Scientist: The target is a C1q domain-containing protein from Percomorphaceae, possibly just one domain of it: FNSNKVAFGASISIGDNIGPFNTHTTLVYKKVYVNTGSFNVGTGIFTAPVKGVYYFSFSGHNISSKPMGLQLMKNGQQMVTVYNHVAGRRHETATNGMTLQLEVGDQVYMRLFQNTWVFDNENDHSTFIGHLLFPL

The starting design is a 67-residue minibinder: MKDIGGKIILKHAAEVVKNGSAEERAELAKRLERNLKFNEDNPGELPKEAREEMIEAYTESIKELKK

Structure prediction before any mutation:
């Protein structure tokens, strides 16, 4: 068994904008490159199967005529953020990431900030990845 | 239960019930109670079906840990 082999990598991949919405919204990443079994593709939620130190990274792309706000979340607590303000009509990509210590059952997911938007298409501009670095 | 997160929690709780000390069972129960309360208090945070399945997993796991 390889219970310490934990990784996922996925993109939004739909050919359109997501948002803006009047509430914060959990993002769903339906195009999967890797999923060792801990990422729920239907909900966009990663659940830690082992206690350990994990790395997460995300990228978001949009047309900057509206803002983009992306938040890495852990059990409802905001961890790290990308927020791109309105900047004309340029197509912009922003990326952030963080190393997190997790307990078994901790949920990690991406939140789209209310009144912001994110874009993707088949070129996979907007992504979410995570993997175990080592168990504790 | 269809949600992988719920399955992970149920499996871990069962392992701690089977092999854990009283302290380990109590500690996990407290952690799951905090997560349960968060999900109950924040119905819009996660998709409805995922939230419902997670609440079910937390509730059952806490019950087993406290037997």
């Amino acid at each position: 068994f390889n219970s310490n082999k934990v990784a996922f990598g996925a993109s939004i991949s739909i050919g359109d904008n997501i948002g803006p919405f009047n509430t914060h919204t959990t993002l769903v990443y339906k195009k999967v490159y890797v999923n060792t079994g801990s990422f729920n593709v239907g909900t966009g939620i990663f659940t830690a199967p082992v206690k350990g130190v994990y790395y997460f990274s995300f990228s978001g792309h949009n047309i900057s005529s509206k803002p983009m706000g992306l938040q890495l979340m852990k059990n409802g607590q905001q961890m790290v953020t990308v927020y791109n303000h309105v900047a004309g009509r340029r197509h912009e990509t922003a990326t952030n990431g963080m190393t997190l210590q997790l307990e078994v059952g901790d949920q990690v997911y991406m939140r789209l900030f209310q009144n912001t938007w994110v874009f993707d298409n088949e070129n996979d501009h907007s992504t979410f990845i995570g993997h175990l670095l080592f168990p504790l | 239960m269809k949600d992988i997160g719920g399955k992970i929690i149920l499996k871990h709780a069962a392992e701690v019930v089977k092999n854990g000390s009283a302290e380990e069972r109590a500690e996990l129960a407290k952690r799951l109670e905090r997560n349960l309360k968060f999900n109950e208090d924040n119905p819009g945070e996660l998709p409805k079906e995922a939230r419902e399945e997670m609440i079910e997993a937390y509730t059952e796991s806490i019950k087993e840990l406290k037997k």

Where do they meet?

Colleague: Across the target's strands and loops. The binder's first helix lies against target S38, N40, T47, P49 and V104, and its second against N75, G76 and E103. The following loop reaches target T26, T43, I45 and Y109, and the third helix meets T43 and Q107. All structures and binding changes here are computer predictions, not laboratory measurements. Each trial alters the best design so far, the template.

Scientist: Binder I8 rests on target T47 and P49, and binder L46 on target I45 and Y109. I8E with L46F would impair recognition. True?

Colleague: True, predicted recognition suffers badly, and no reliable pose emerges. Burying a charge at position 8 may be costly, though the substitutions aren't separated.

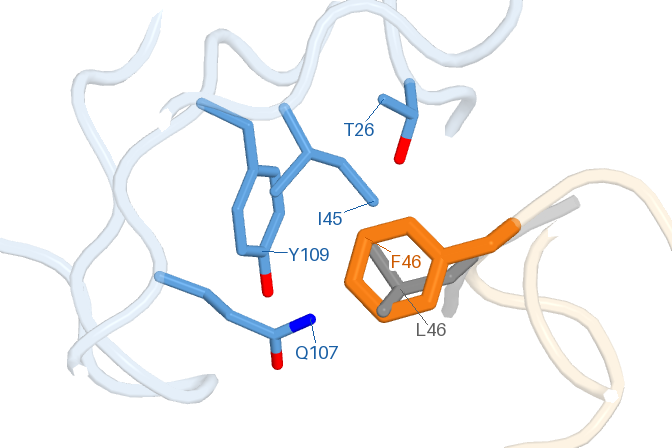
L46F near target I45 and Y109, with the old side chain gray, the new one orange and target residues blue. These views use one predicted model apiece and draw its polar contacts as dashes; the text goes by what most predictions agree on, which may be fewer bonds.

Scientist: Binder G5 grazes target T47, while binder R31 touches target E103, hydrogen-bonds to V104's backbone and salt-bridges D106. Would G5P with R31K raise or lower binding?

Colleague: Lower it sharply, the prediction says, leaving the placement uncertain. Proline may distort the first helix, and lysine may not reproduce arginine's hydrogen bonds.

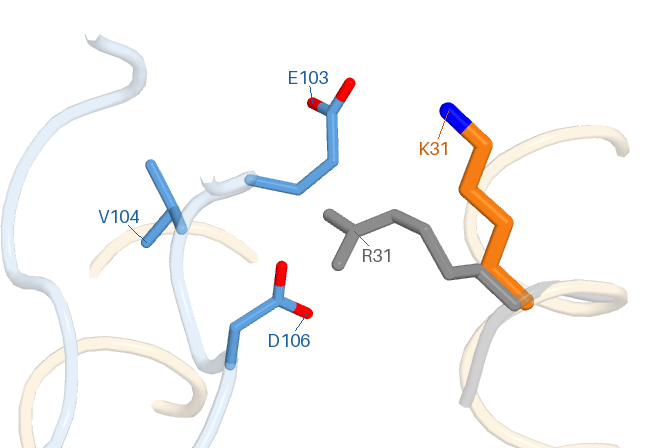
R31K, laid onto the template's pose, near target E103, V104 and D106.

Scientist: Does G5A with I8T, at the positions facing target T47 and P49, bind less well?

Colleague: Yes, much less well in the model. Binder A5 meets target T47, binder T8 keeps only P49, and the binder shifts, rearranging other contacts. Threonine may be too small and polar to replace isoleucine.

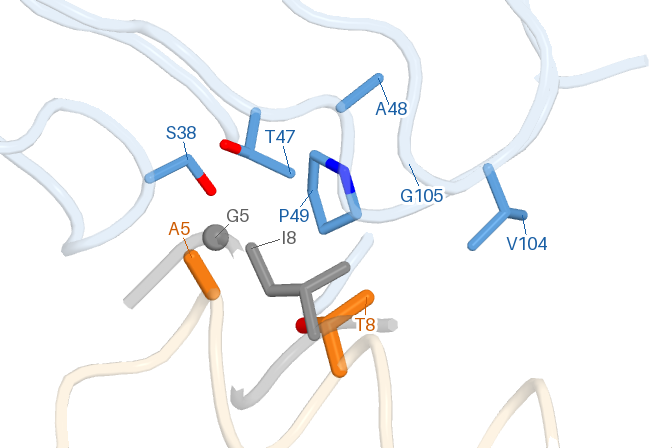
I8T and G5A near target T47 and P49.

Scientist: Binder I4 sits against target S38 and N40, and binder P47 against target T26 and T43. Would I4M with P47F improve our hit?

Colleague: No, a large predicted setback. Methionine moves to target G37, phenylalanine keeps only T43, and binder R31 loses its salt bridge. Both shapes may fit poorly.

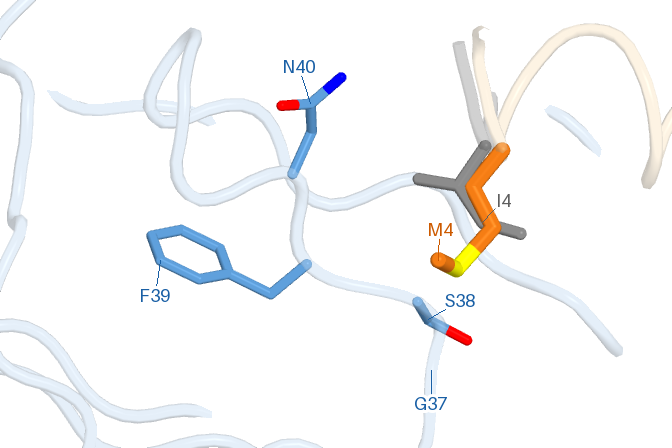
I4M near target G37, S38 and N40.

Scientist: R31E reverses the charge facing target E103 and D106, and Y58W replaces a tyrosine skimming target G105 and Q107. Recognition would suffer, true?

Colleague: True, severely, with no dependable pose predicted. Those target acids plausibly repel glutamate, although tryptophan could contribute.

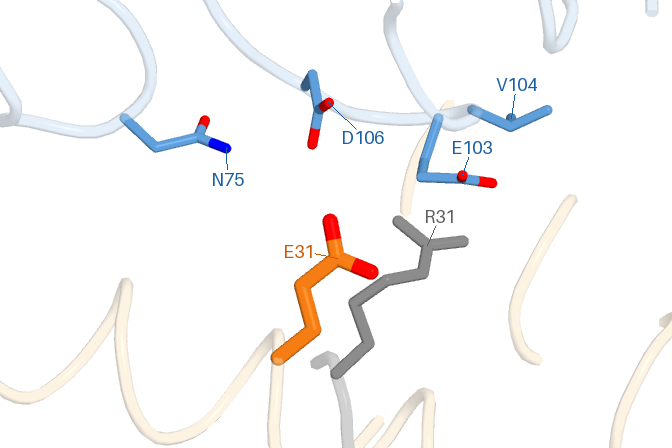
R31E near target E103 and D106.

Scientist: I4V shortens the side chain on target S38 and N40, and N35P replaces an asparagine just brushing target N75. Is binding expected to rise or fall?

Colleague: To fall. Valine keeps only N40, and proline makes little contact. Binder N39 and Y58 gain hydrogen bonds, but R31's salt bridge goes. Lost packing or a proline-strained second helix could be responsible.

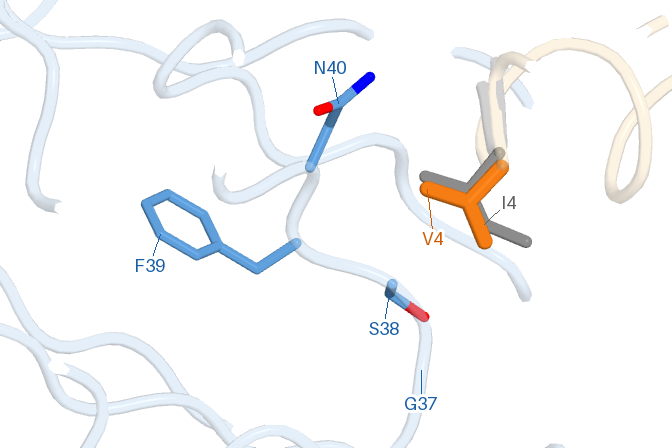
I4V near target S38 and N40.

Scientist: Binder F38 covers target N75 and G76, and binder L46 covers target I45 and Y109. Does F38H with L46W bind less well?

Colleague: Yes, predicted binding is weaker. Both replacements keep those partners, while binder I4 loses target S38 and binder A50 loses target T43. Tryptophan's bulk may nudge the interface apart.

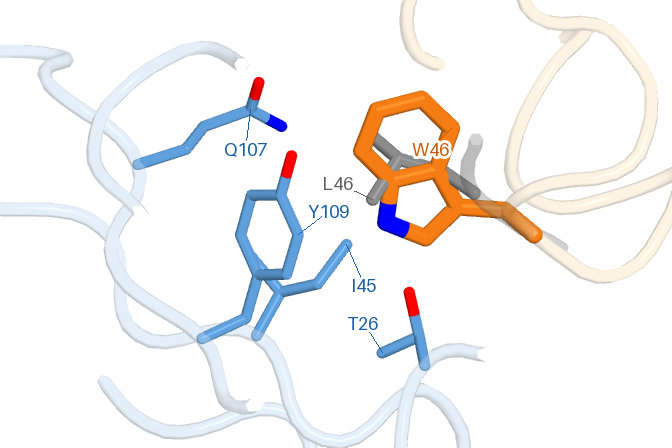
L46W near target I45 and Y109.

Scientist: Binder D3 hydrogen-bonds to target N40. Binder E45 lies against target Y109, hydrogen-bonds to it, salt-bridges R111 and bonds through its backbone to T26. Would D3N with E45Y be an improvement?

Colleague: No, a predicted setback. Asparagine hardly reaches N40, and tyrosine retains only the backbone bond. Binder I4, L46 and A50 also lose packing, suggesting a generally looser fit.

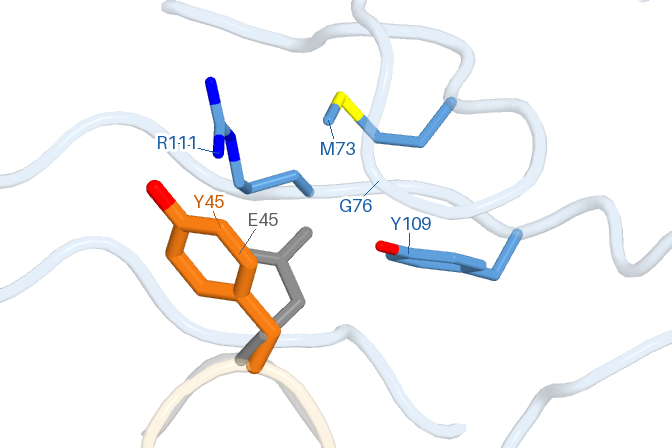
E45Y near target Y109 and R111.

Scientist: G5W adds a ring system beside target T47, and E45D shortens the acid reaching target Y109 and R111. They would impair recognition. True?

Colleague: True, greatly, and the prediction gives no trustworthy pose. Tryptophan may simply be too large for position 5.

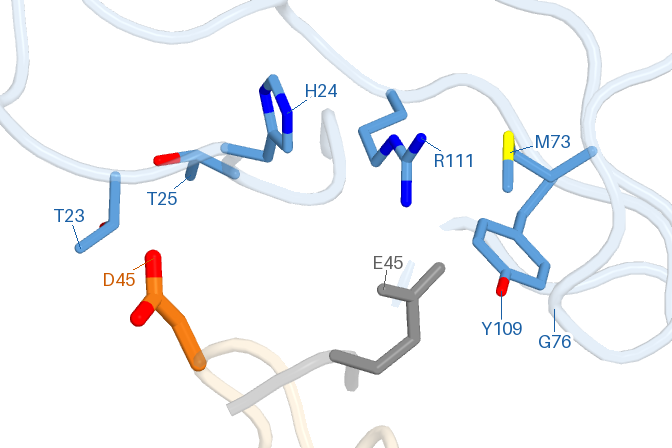
E45D, laid onto the template's pose, near target Y109 and R111.

Scientist: In the binder's third helix, A50 touches target T43 and M54 touches target Q107. Would A50W with M54K raise or lower binding?

Colleague: Lower it steeply in the model, with no clear docking. Crowding at position 50 or a partly buried charge at 54 could explain that.

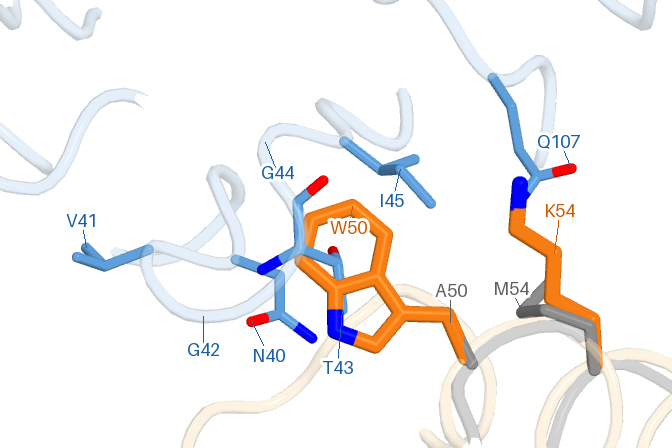
M54K and A50W, laid onto the template's pose, near target T43 and Q107.

Scientist: D3G removes the side chain bonding to target N40, and L46P replaces the leucine on target I45 and Y109. Does this variant bind less well?

Colleague: Yes, far less well, as computed. Glycine makes no stable contact, proline keeps only target I45, and binder P47 loses target T43. Proline may reshape the loop while glycine frees the chain's start.

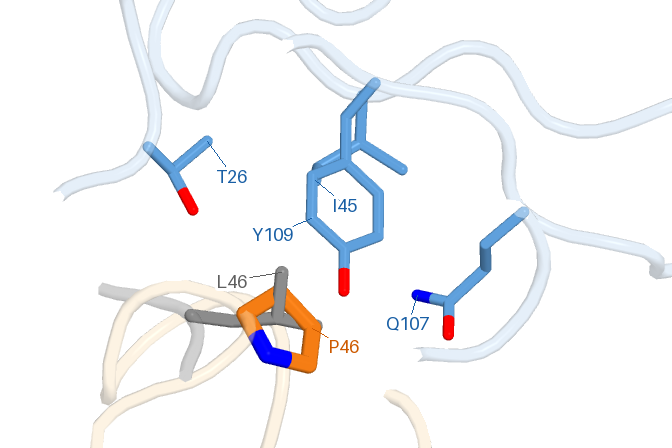
L46P near target I45 and Y109.

Scientist: Binder H12 leans on target V104. Would H12E, with D3N opposite target N40, improve our hit?

Colleague: No, a major predicted setback, without a convincing pose. Glutamate may suit neither the target's hydrophobic V104 nor its acidic E103, but D3N could matter too.

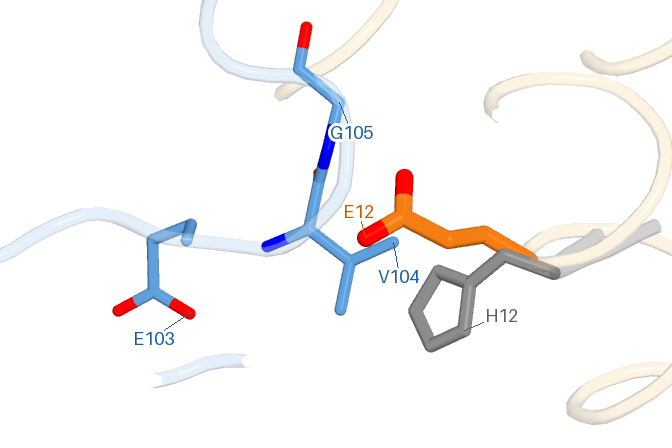
H12E, laid onto the template's pose, near target E103 and V104.

Scientist: I4S changes the residue on target S38 and N40, and E45P the one holding target T26, Y109 and R111. Recognition would be impaired, true?

Colleague: True, heavily, and the modelled placement is unreliable. Serine offers little packing surface, and proline lacks the backbone NH that may bond to T26.

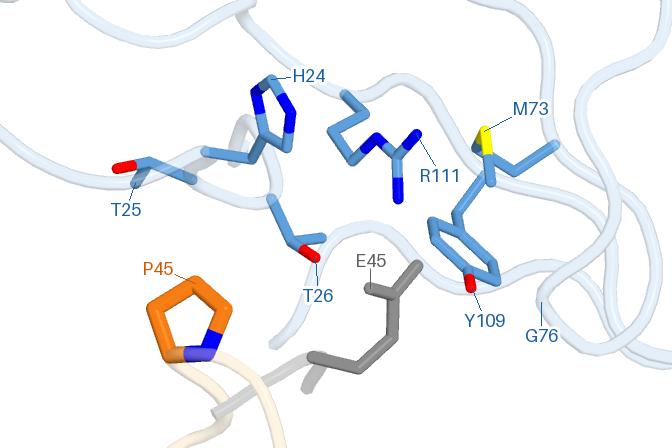
E45P, laid onto the template's pose, near target T26 and Y109.

Scientist: In the binder's second helix, N35 scarcely reaches target N75, and N39 scarcely reaches target Q107. Would N35Q with N39Y raise or lower binding?

Colleague: Raise it, by prediction, so this becomes the template. Binder Q35 now rests on N75, while binder Y39 lies against Q107 and hydrogen-bonds to it. Longer side chains seem to close gaps, outweighing packing lost by binder L46, A50 and M54. Neither substitution can take sole credit.

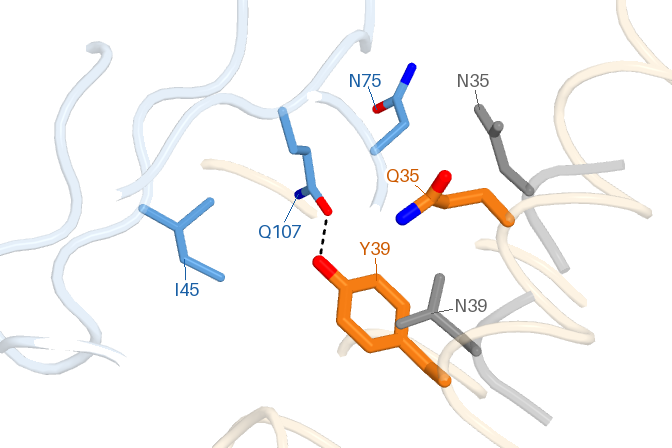
N35Q and N39Y near target N75 and Q107.

Scientist: Binder G5 now grazes target T47 and Q107, and binder E45 still holds target T26, Y109 and R111. Does G5N with E45I bind less well?

Colleague: No, it is predicted to bind better, and both substitutions join the template. Binder N5 nestles against target I45 and T47, hydrogen-bonding to the former's backbone and to T47. The new isoleucine keeps the T26 bond and Y109 packing, giving up glutamate's side-chain bonds. Binder I4 gains target F39, and binder I9 gains target G105. Asparagine may anchor the first helix, though its share isn't isolated.

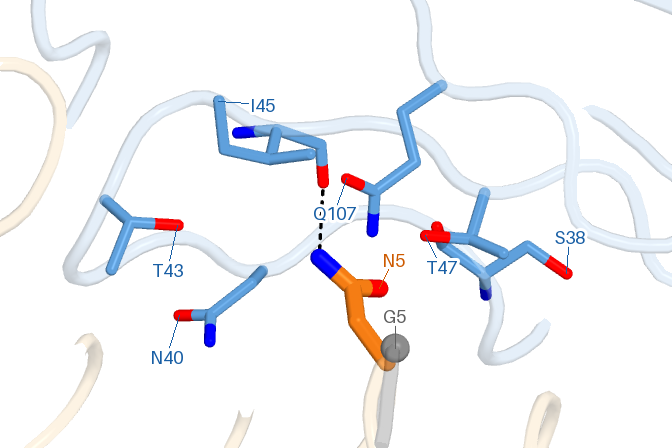
G5N near target I45 and T47.

Scientist: Binder I45 touches target T26 and Y109, and binder L46 now touches target T43 and I45. Would I45E with L46F improve on the template?

Colleague: No, it's predicted to be a lateral change, so the template stays. Glutamate regains the Y109 hydrogen bond, and phenylalanine spreads over target T26, I45 and Y109. That tolerance suggests I8E was the main problem in the first trial, although the background differs.

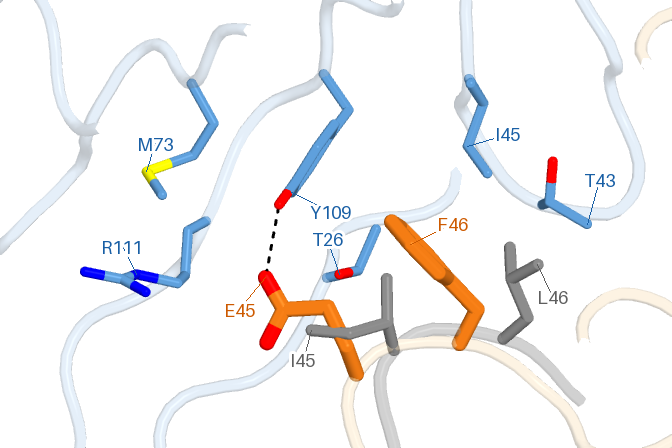
Binder I45E and L46F near target T26, I45 and Y109.

Scientist: Binder I4 spans target S38, F39 and N40, and binder H12 meets target V104. I4V with H12F would impair recognition. True?

Colleague: True, drastically, with no credible pose predicted. Valine may be too short, or phenylalanine may fit poorly in histidine's place.

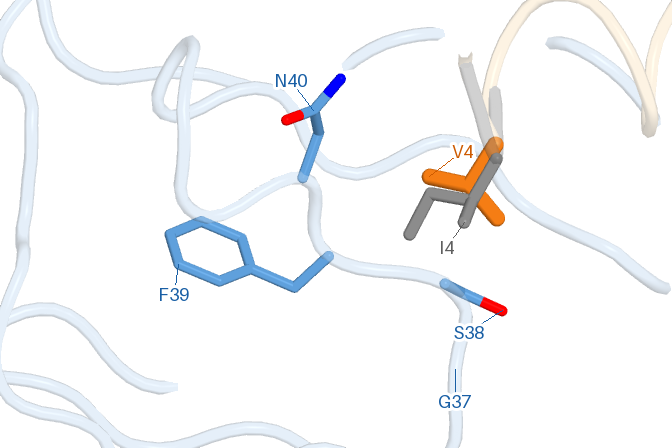
I4V near target S38, F39 and N40.

Scientist: Binder D3 still bonds to target N40, while binder R31 now only rests on target E103. Does D3N with R31H bind less well?

Colleague: Yes, predicted binding is far weaker, and there is no firm pose to explain why. Arginine's reach and charge may matter beside the target's acids even without a salt bridge.

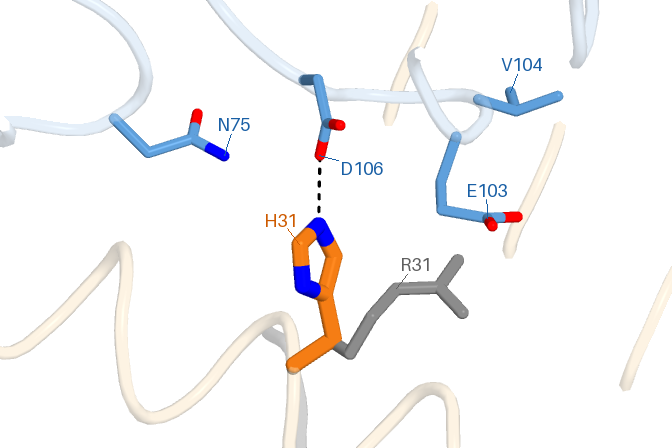
R31H near target E103 and D106.

Scientist: Which design is best overall?

Colleague: The one carrying G5N, N35Q, N39Y and E45I, which has a confidently modelled interface and is predicted to bind better than the start: MKDINGKIILKHAAEVVKNGSAEERAELAKRLERQLKFYEDNPGILPKEAREEMIEAYTESIKELKK

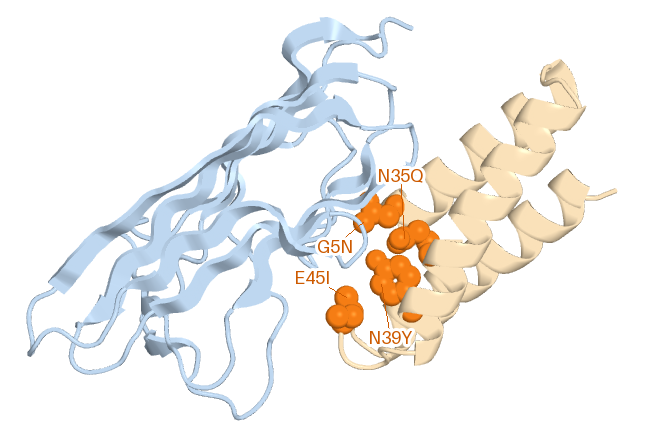
The final complex, with the target pale blue, the binder pale orange and side chains differing from the start as orange spheres.

Scientist: What does this target want from a binder?

Colleague: The predictions favor isoleucines at binder positions 4 and 8 against the target's S38 to N40 loop and T47, with asparagine at 5 supplying hydrogen bonds. They favor glutamine at 35 and tyrosine at 39, long enough to reach target N75 and Q107, and keeping binder D3, H12, R31 and F38. In the binder's loop, position 45 takes isoleucine or glutamate, both preserving the backbone bond to target T26 and packing against Y109, while 46 suits leucine or, alongside that glutamate, phenylalanine.

They disfavor acids at binder 8, 12 and 31, tryptophan at 5, 46 and 50, and new prolines in the contacting helices or loop. Because every substitution comes paired with another, each single-position preference remains an inference.